A nanobody against a bacterial Fido domain protein

Let's begin with the surface that the nanobody covered: a largely helical patch near the C-terminal end of a bacterial Fido domain-containing protein sequence, where aromatic and aliphatic side chains lay among charged ones. Every structure here was predicted, and every statement about binding was inferred from those models, never measured.

The target sequence: MMRYLTVEEVILIHEYVLQLYGGVPGIRSIALLESAVHRPVTSFGGSDLYLSVFDKSASLIHAIIKNHPFVDGNKRTAIVSGIVFLRMNKYKLVVSEKRLIKLALDIADSEISLDDLSEFLKSYSVFK

The starting nanobody: QVQLVESGGGSAQPGGSLRLSCAVSGSSIFVLLMGWFRQAPGKQRELVARIKIADGDPNYADSVKGRFTISRDNGWNTVYLQSNSLKPEDSAVYYCNVKIFGSTSASSYKYWGQGTQVTVSS

Backbone model:
């Protein structure tokens, strides 16, 4: 059974990210945050738009970065949220933190497709 | 920067076999897809085989299905092409190619090796 993050859990992740890396606190838009957090369960015609755990994690990461719901820390919050989502669903992303920050910057530059992000997550995750 | 090192080319008789290798190196890269292309004189470069890092799901050109096998070394960024039942029409320069995560969409298959010649006598 697939487990999903709640809006409250992502807010806690954001607070954690700010404690570790600094930044200005605050939520720029609650509506954009809710939209991003619920992206993995988006459906059309009774079918989920994102099927695999990796598609769902990619959609969450991408949506937080693109929607920019926080004042600061959106990129790091997105990455950590994606990692936590995978872990809740028995996958460990085996990539160093330093490399993950570069990933977030590439997504923010709008040059990476959701399909490529999902393939990356699948390629570098192990089942636990 | 990304470096690709191809090896294993050479001469073969019809019906023979060759095993091509490609090693990928570079700092801070995430390889998603590795493949082999070939180019005969006067022809355009064509896909031969490719394989995804994630699940190892191979894809082949129709002209080589059943004769060529692509594989990769888990834990190493190395891809192999086992080329069996070789025919004169398989003669070409074979190129290794990789798709790197974080590349622009216009730069898919951005990185190419220098190529290795395969020659099958007629």
């Amino acid at each position: 059974m697939m487990r999903y993050l709640t809006v409250e859990e992502v807010i806690l992740i954001h607070e954690y990210v700010l404690q570790l890396y600094g930044g200005v606190p605050g939520i720029r838009s609650i509506a954009l945050l809710e939209s991003a957090v619920h992206r993995p369960v988006t459906s059309f015609g009774g079918s989920d738009l994102y099927l695999s755990v990796f598609d769902k994690s990619a959609s969450l990461i991408h949506a937080i970065i693109k929607n920019h719901p926080f004042v600061d820390g959106n990129k790091r919050t997105a990455i950590v949220s994606g990692i936590v989502f995978l872990r809740m669903n028995k996958y460990k992303l085996v990539v160093s933190e330093k490399r993950l920050i570069k990933l977030a910057l590439d997504i923010a530059d709008s040059e990476i497709s959701l399909d490529d992000l999902s393939e990356f997550l699948k390629s570098y995750s192990v089942f636990k | 920067q990304v470096q690709l090192v191809e090896s294993g080319g050479g001469s073969a008789q019809p019906g023979g076999s060759l095993r091509l290798s490609c090693a990928v190196s570079g700092s801070s890269i995430f390889v998603l897809l590795m493949g082999w292309f070939r180019q005969a004189p006067g022809k355009q470069r064509e896909l031969v085989a490719r394989i995804k890092i994630a699940d190892g799901d191979p894809n082949y050109a129709d002209s080589v299905k059943g004769r060529f096998t692509i594989s990769r070394d888990n834990g190493w960024n190395t891809v192999y092409l086992q080329s069996n039942s070789l025919k004169p029409e398989d003669s070409a320069v074979y190129y290794c190619n990789v798709k790197i995560f974080g590349s622009t969409s216009a730069s898919s298959y951005k990185y190419w090796g220098q190529g290795t010649q395969v020659t099958v006598s007629s």

Residues are numbered sequentially along each chain, without an antibody numbering scheme. At the start, the binder's CDR1 loop laid Phe30 against target Val95, Arg99, Phe120 and Tyr124, and Leu32 against target Asp116, Glu119 and Phe120. Binder Ile29 and Val31 made backbone hydrogen bonds to target Arg99 and Tyr124, respectively. CDR2 met target Lys122 and Ser123. From CDR3, Lys99 paired with target Asp116, while Phe101 nestled among target Leu103, Ile112, Asp116, Leu117 and Phe120. Each mutant was made from the best binder so far, which I'll call the working design.

1. For p.Ser105Ile, predicted binding held about steady. This CDR3 serine had no consistent target contact, and isoleucine only grazed target Ser110, so the added hydrophobic surface apparently found little to cover. The starting nanobody remained the working design.

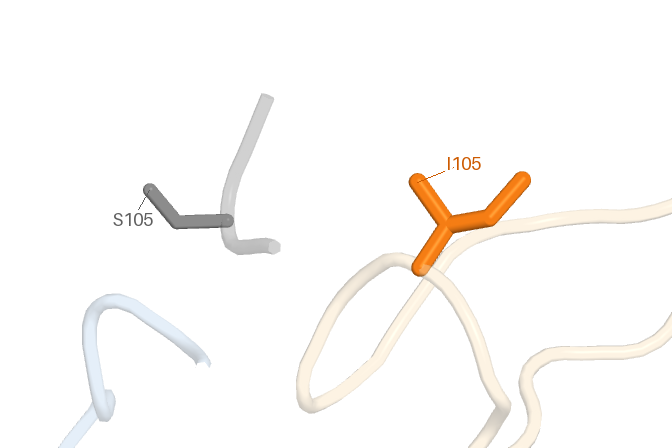
The site of p.Ser105Ile, with the old binder laid onto the new pose, the old side chain gray and the new orange; target residues, blue in these close-ups, were too distant to draw here. Throughout, dashed lines are the polar contacts of just the one model drawn; the text goes by what most predictions agree on, which may be fewer bonds.

2. At first look, p.Leu32Met seemed to hurt predicted binding badly. In CDR1, leucine had rested against target Asp116, Glu119 and Phe120; with methionine, the binder could not be placed reliably. Both are hydrophobic, which suggested that leucine's particular shape mattered. Leucine stayed.

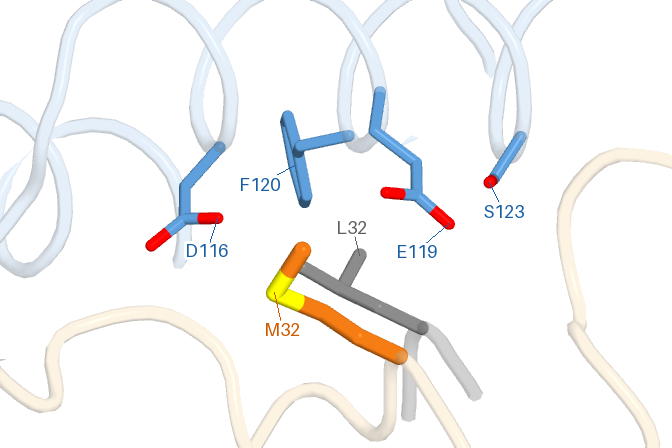
The p.Leu32Met site beside target Asp116, Glu119, Phe120 and Ser123.

3. The modeled complex suggested that p.Thr104Arg tightened binding relative to the working design. The CDR3 threonine had merely brushed target Glu111, whereas arginine formed salt bridges with target Asp106 and Asp109. Its long, positive side chain plausibly reached acidic partners that threonine could not use. This mutant became the working design.

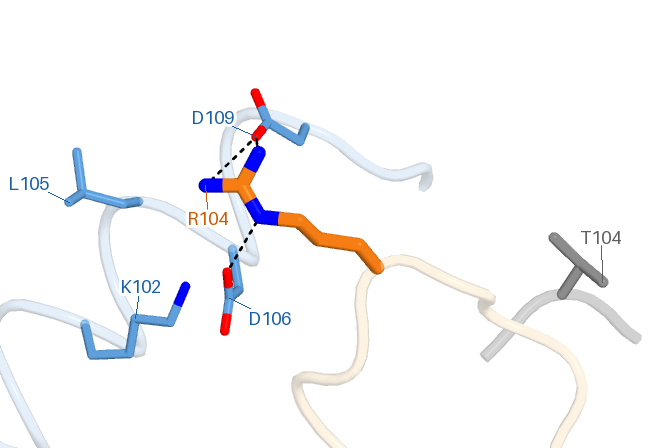
The p.Thr104Arg site with target Lys102, Leu105, Asp106 and Asp109, the old binder laid onto the new pose.

4. For p.Leu32Val, p.Gly102Tyr and p.Arg104Asn together, predicted binding was far lower, and no dependable pose emerged. Valine shortened the binder's Leu32 contact, tyrosine added bulk where a CDR3 glycine had skimmed target Leu103 and Asp106, and asparagine removed the charge behind the new salt bridges. Any of these could have contributed, and none was kept.

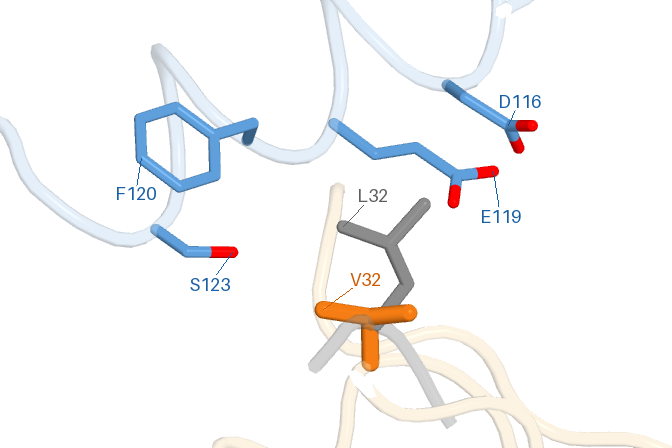
The p.Leu32Val site with target Asp116, Glu119, Phe120 and Ser123.

5. Taken together, p.Phe30Leu, p.Leu32Ile and p.Phe101Asp seemed to hurt predicted binding severely. All three original binder residues had touched target Phe120. The mutant lost two aromatic rings and put a negative charge where phenylalanine had met hydrophobic side chains and target Asp116. That looked chemically unfavorable, but with no trustworthy pose and three changes, the blame could not be divided. The set was dropped.

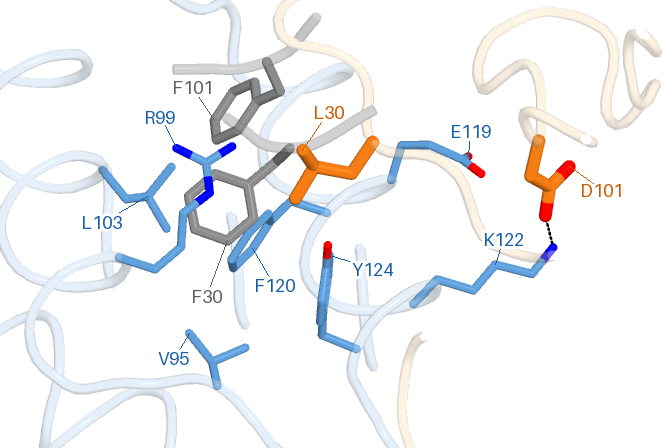
The p.Phe30Leu and p.Phe101Asp sites, with target residues including Val95, Arg99, Leu103, Phe120 and Tyr124.

6. The modeling suggested that p.Asp55Lys greatly loosened binding, leaving the pose uncertain. This CDR2 aspartate had formed a salt bridge with target Lys122 at the start, but only just reached it in the working design. Repulsion between lysines was conceivable, though so light a contact hardly explained so large a loss. The working design was unchanged.

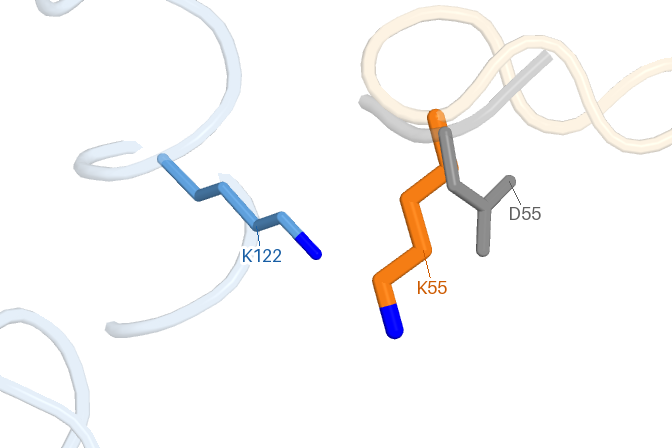
The p.Asp55Lys site near target Lys122, with the mutant laid onto the earlier pose.

7. For p.Val31Pro, p.Leu32Ile and p.Ala54Val, computed binding was much lower, with no convincing placement. Binder Val31 had made a backbone hydrogen bond to target Tyr124, and proline both restricts the backbone and lacks an amide hydrogen. Isoleucine moved the branch point of binder residue 32, while valine enlarged a CDR2 residue lying against target Lys122 and Ser123. This mutant could not separate those effects, and it was discarded.

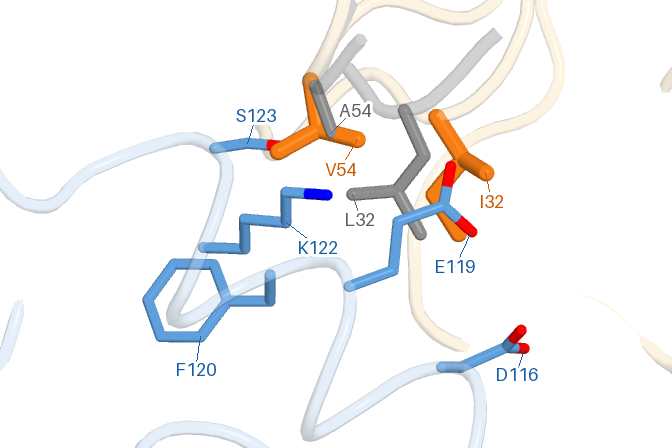
The p.Ala54Val and p.Leu32Ile sites laid onto the earlier pose, with target Asp116, Glu119, Phe120, Lys122 and Ser123.

8. The combination of p.Ser28Ala, p.Phe101Ile and p.Gly102Lys appeared to hurt predicted binding greatly. In CDR1, Ser28 had leaned on target Lys102; in CDR3, Phe101 had spanned target Leu103, Ile107, Asp116, Leu117 and Phe120. Isoleucine may have covered that patch poorly, or replacing the neighboring glycine may have strained the loop. No reliable pose settled the matter, and nothing was carried forward.

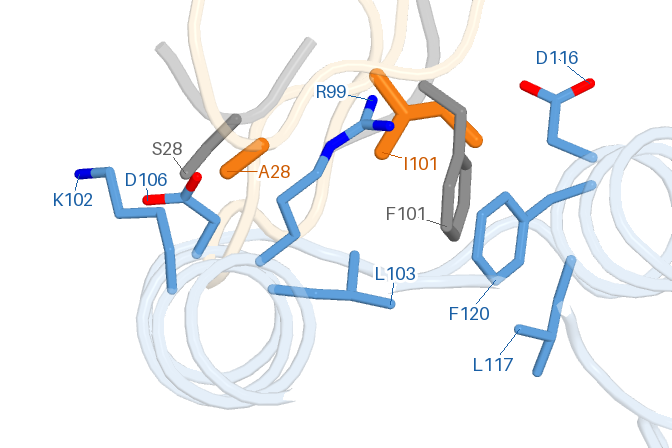
The p.Phe101Ile and p.Ser28Ala sites laid onto the earlier pose, with target residues including Lys102, Leu103, Leu117 and Phe120.

9. The model suggested that p.Ala54Val alone loosened binding sharply. The binder's alanine had fitted against target Lys122 and Ser123, and valine left no credible complex. I would infer that this CDR2 position had little room for two more methyl groups. Alanine was retained.

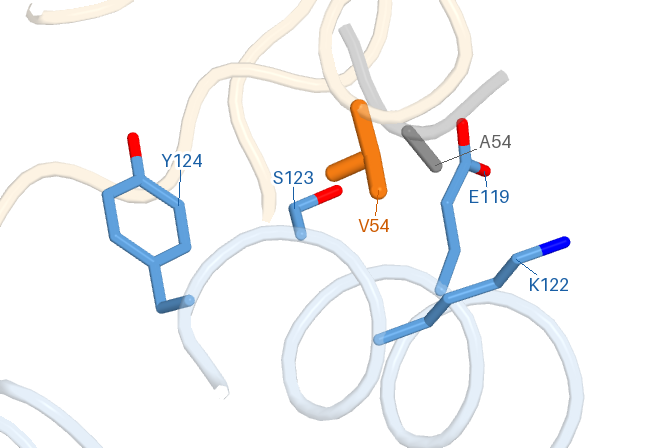
The p.Ala54Val site laid onto the earlier pose, with target Glu119, Lys122, Ser123 and Tyr124.

10. For p.Ser108Thr, expected binding was about the same. The CDR3 serine had lacked a stable partner, while threonine lay against target Asp116 and hydrogen-bonded to it. A new hydrogen bond need not bring a net gain, perhaps because both partners give up bonds to water. The working design stayed as it was.

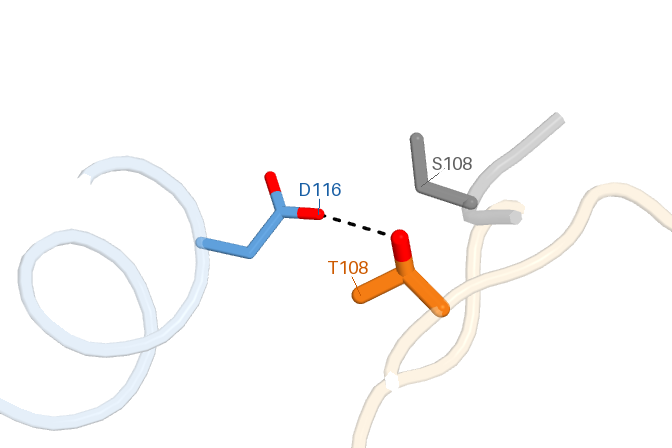
The p.Ser108Thr site with target Asp116, the old binder laid onto the new pose.

11. On inspection, p.Leu32Phe seemed to hurt predicted binding heavily. An aromatic ring replaced the leucine facing target Asp116, Glu119 and Phe120, and the binder no longer found a well-defined position. Together with the methionine result, this pointed to a site where fit mattered more than hydrophobic bulk. Leucine again stayed.

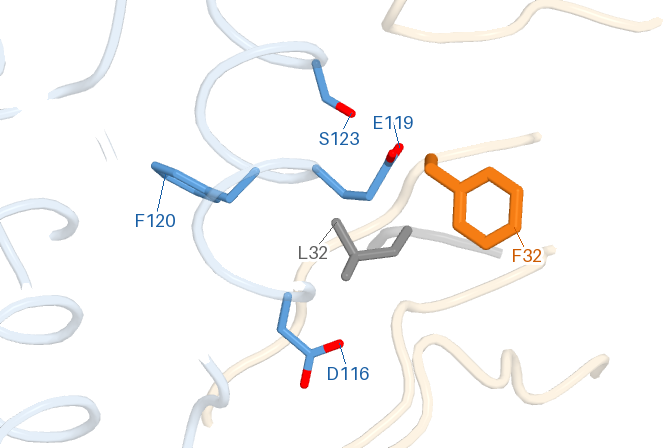
The p.Leu32Phe site with target Asp116, Glu119, Phe120 and Ser123.

12. The modeling suggested that p.Ser28Asn, p.Phe30Leu and p.Phe101Pro loosened binding drastically. The mutant altered the CDR1 contact with target Lys102, removed both binder rings that met target Phe120, and constrained CDR3 with proline. Lost aromatic packing was a reasonable suspect, but the pose was unresolved and no mutation was isolated. All three were set aside.

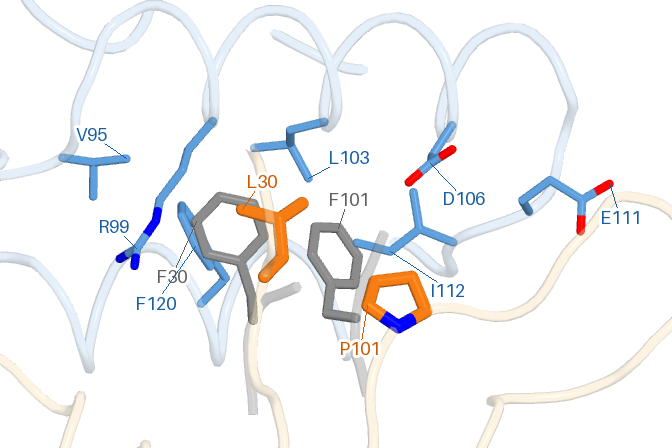
The p.Phe30Leu and p.Phe101Pro sites, with target residues including Val95, Arg99, Leu103, Ile112 and Phe120.

13. For p.Asp55Lys, p.Ser107Arg and p.Ser108Thr, predicted binding was far higher. Neither CDR3 serine had held a steady contact. Now binder Arg107 formed a salt bridge with target Glu111, hydrogen-bonded to its backbone and rested on target Ser113. Binder Thr108 engaged target Asp116 through packing and both backbone and side-chain hydrogen bonds. Binder Lys55 bonded to the backbone of target Lys122, a residue the aspartate had only grazed. The pose also shifted: binder Leu32 and Ala54 reached target Tyr124, and binder Ser28 gained a hydrogen bond to target Asp106. Meanwhile, binder Ser28, Phe30 and Ala54 lost their packing against target Lys102, Leu103 and Lys122, respectively. Recall that, alone, p.Asp55Lys had been strongly unfavorable and p.Ser108Thr neutral. Arginine was never tried alone at position 107, so the credit belonged to the combination, which became the working design.

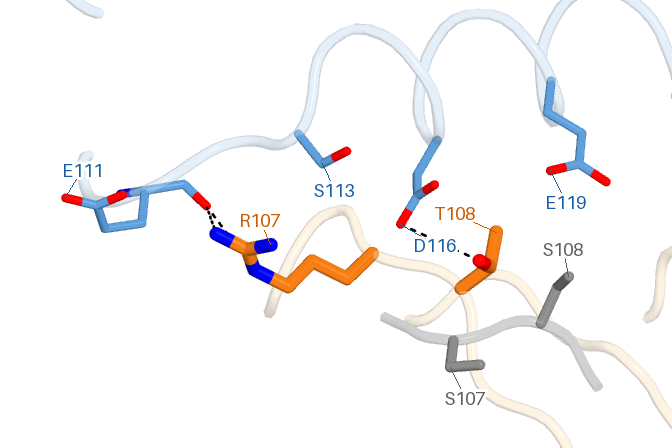
The p.Ser107Arg and p.Ser108Thr sites with target Glu111, Ser113, Asp116 and Glu119, the old binder laid onto the new pose.

14. At first look, p.Ala54Gly seemed to hurt predicted binding. The binder's alanine had sat against target Tyr124, whereas glycine only brushed target Ser123. A backbone hydrogen bond appeared between binder Ala106 and target Ser113, but apparently did not offset the missing methyl group or the added flexibility. Alanine was kept.

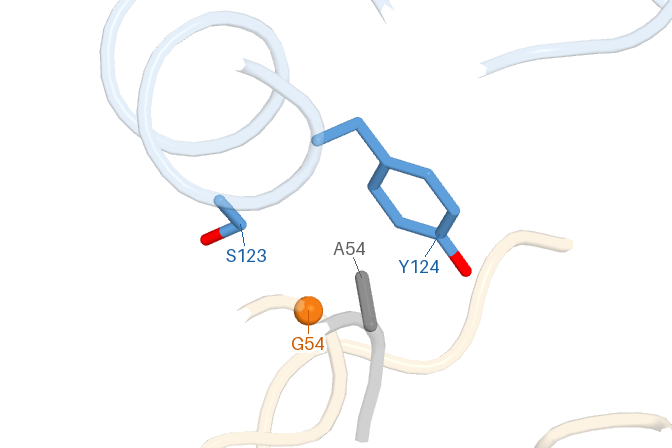
The p.Ala54Gly site with target Ser123 and Tyr124.

15. The model suggested that p.Ile53Phe, p.Ala54Glu and p.Phe101Tyr greatly loosened binding, with no secure docking position. The two CDR2 mutations added bulk and charge near target Tyr124, which binder Ile53 had skimmed and Ala54 had pressed against. Tyrosine added a hydroxyl to the ring facing target Asp116, Leu117 and Phe120. Crowding at either site was plausible but unproven, and the mutant was not adopted.

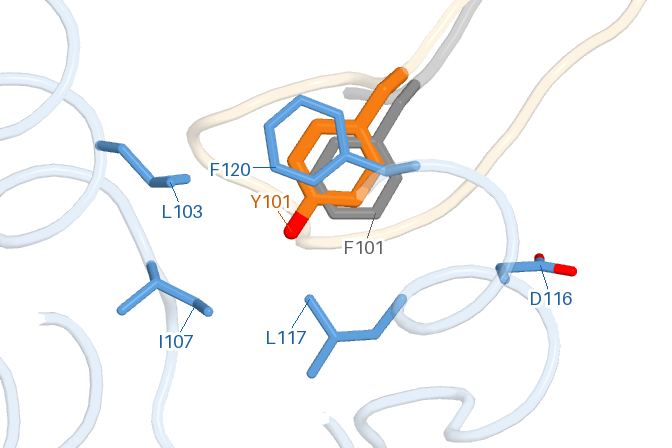
The p.Phe101Tyr site laid onto the earlier pose, with target Leu103, Ile107, Asp116, Leu117 and Phe120.

The best design overall was therefore mutant 13, carrying p.Asp55Lys, p.Thr104Arg, p.Ser107Arg and p.Ser108Thr. Its predicted binding was far better than the starting nanobody's, and its interface was modeled with confidence.

The final sequence: QVQLVESGGGSAQPGGSLRLSCAVSGSSIFVLLMGWFRQAPGKQRELVARIKIAKGDPNYADSVKGRFTISRDNGWNTVYLQSNSLKPEDSAVYYCNVKIFGSRSARTYKYWGQGTQVTVSS

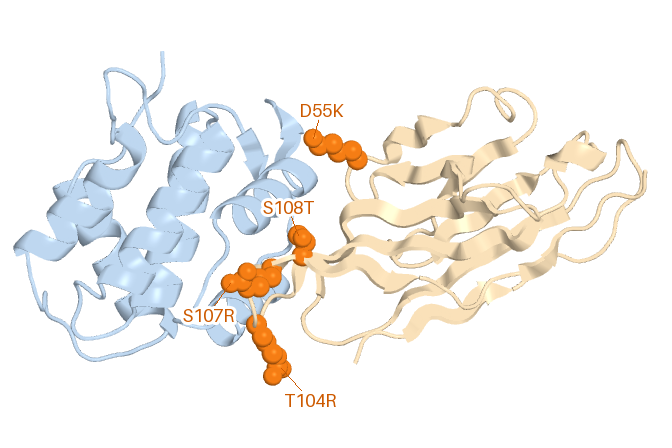
The whole final complex, with the target pale blue, the binder pale orange and the side chains that differ from the start as orange spheres.

So what did this target want from a binder? The predictions favored a hydrophobic center of binder Phe30, Leu32 and Phe101 around target Phe120, flanked by CDR1 backbone hydrogen bonds to target Arg99 and Tyr124. The case for leucine rested on single mutations, whereas the phenylalanines were only ever changed alongside other residues. At binder position 54, alanine was preferred to valine in the earlier pose and to glycine in the later one.

Around that center, the predictions favored long positive side chains and hydrogen-bond donors: binder Arg107 at target Glu111, Thr108 at target Asp116 and Lys55 at the backbone of target Lys122, taken as a set. Binder Arg104 helped on its own, although its salt bridges did not persist. In the final model it lay against target Asp106, made a backbone hydrogen bond with target Ala108 and sat near the like charge of target Lys102. What the predictions discouraged was reshaping binder Leu32, resizing Ala54, introducing Lys55 alone, or using combinations that replaced the central phenylalanines.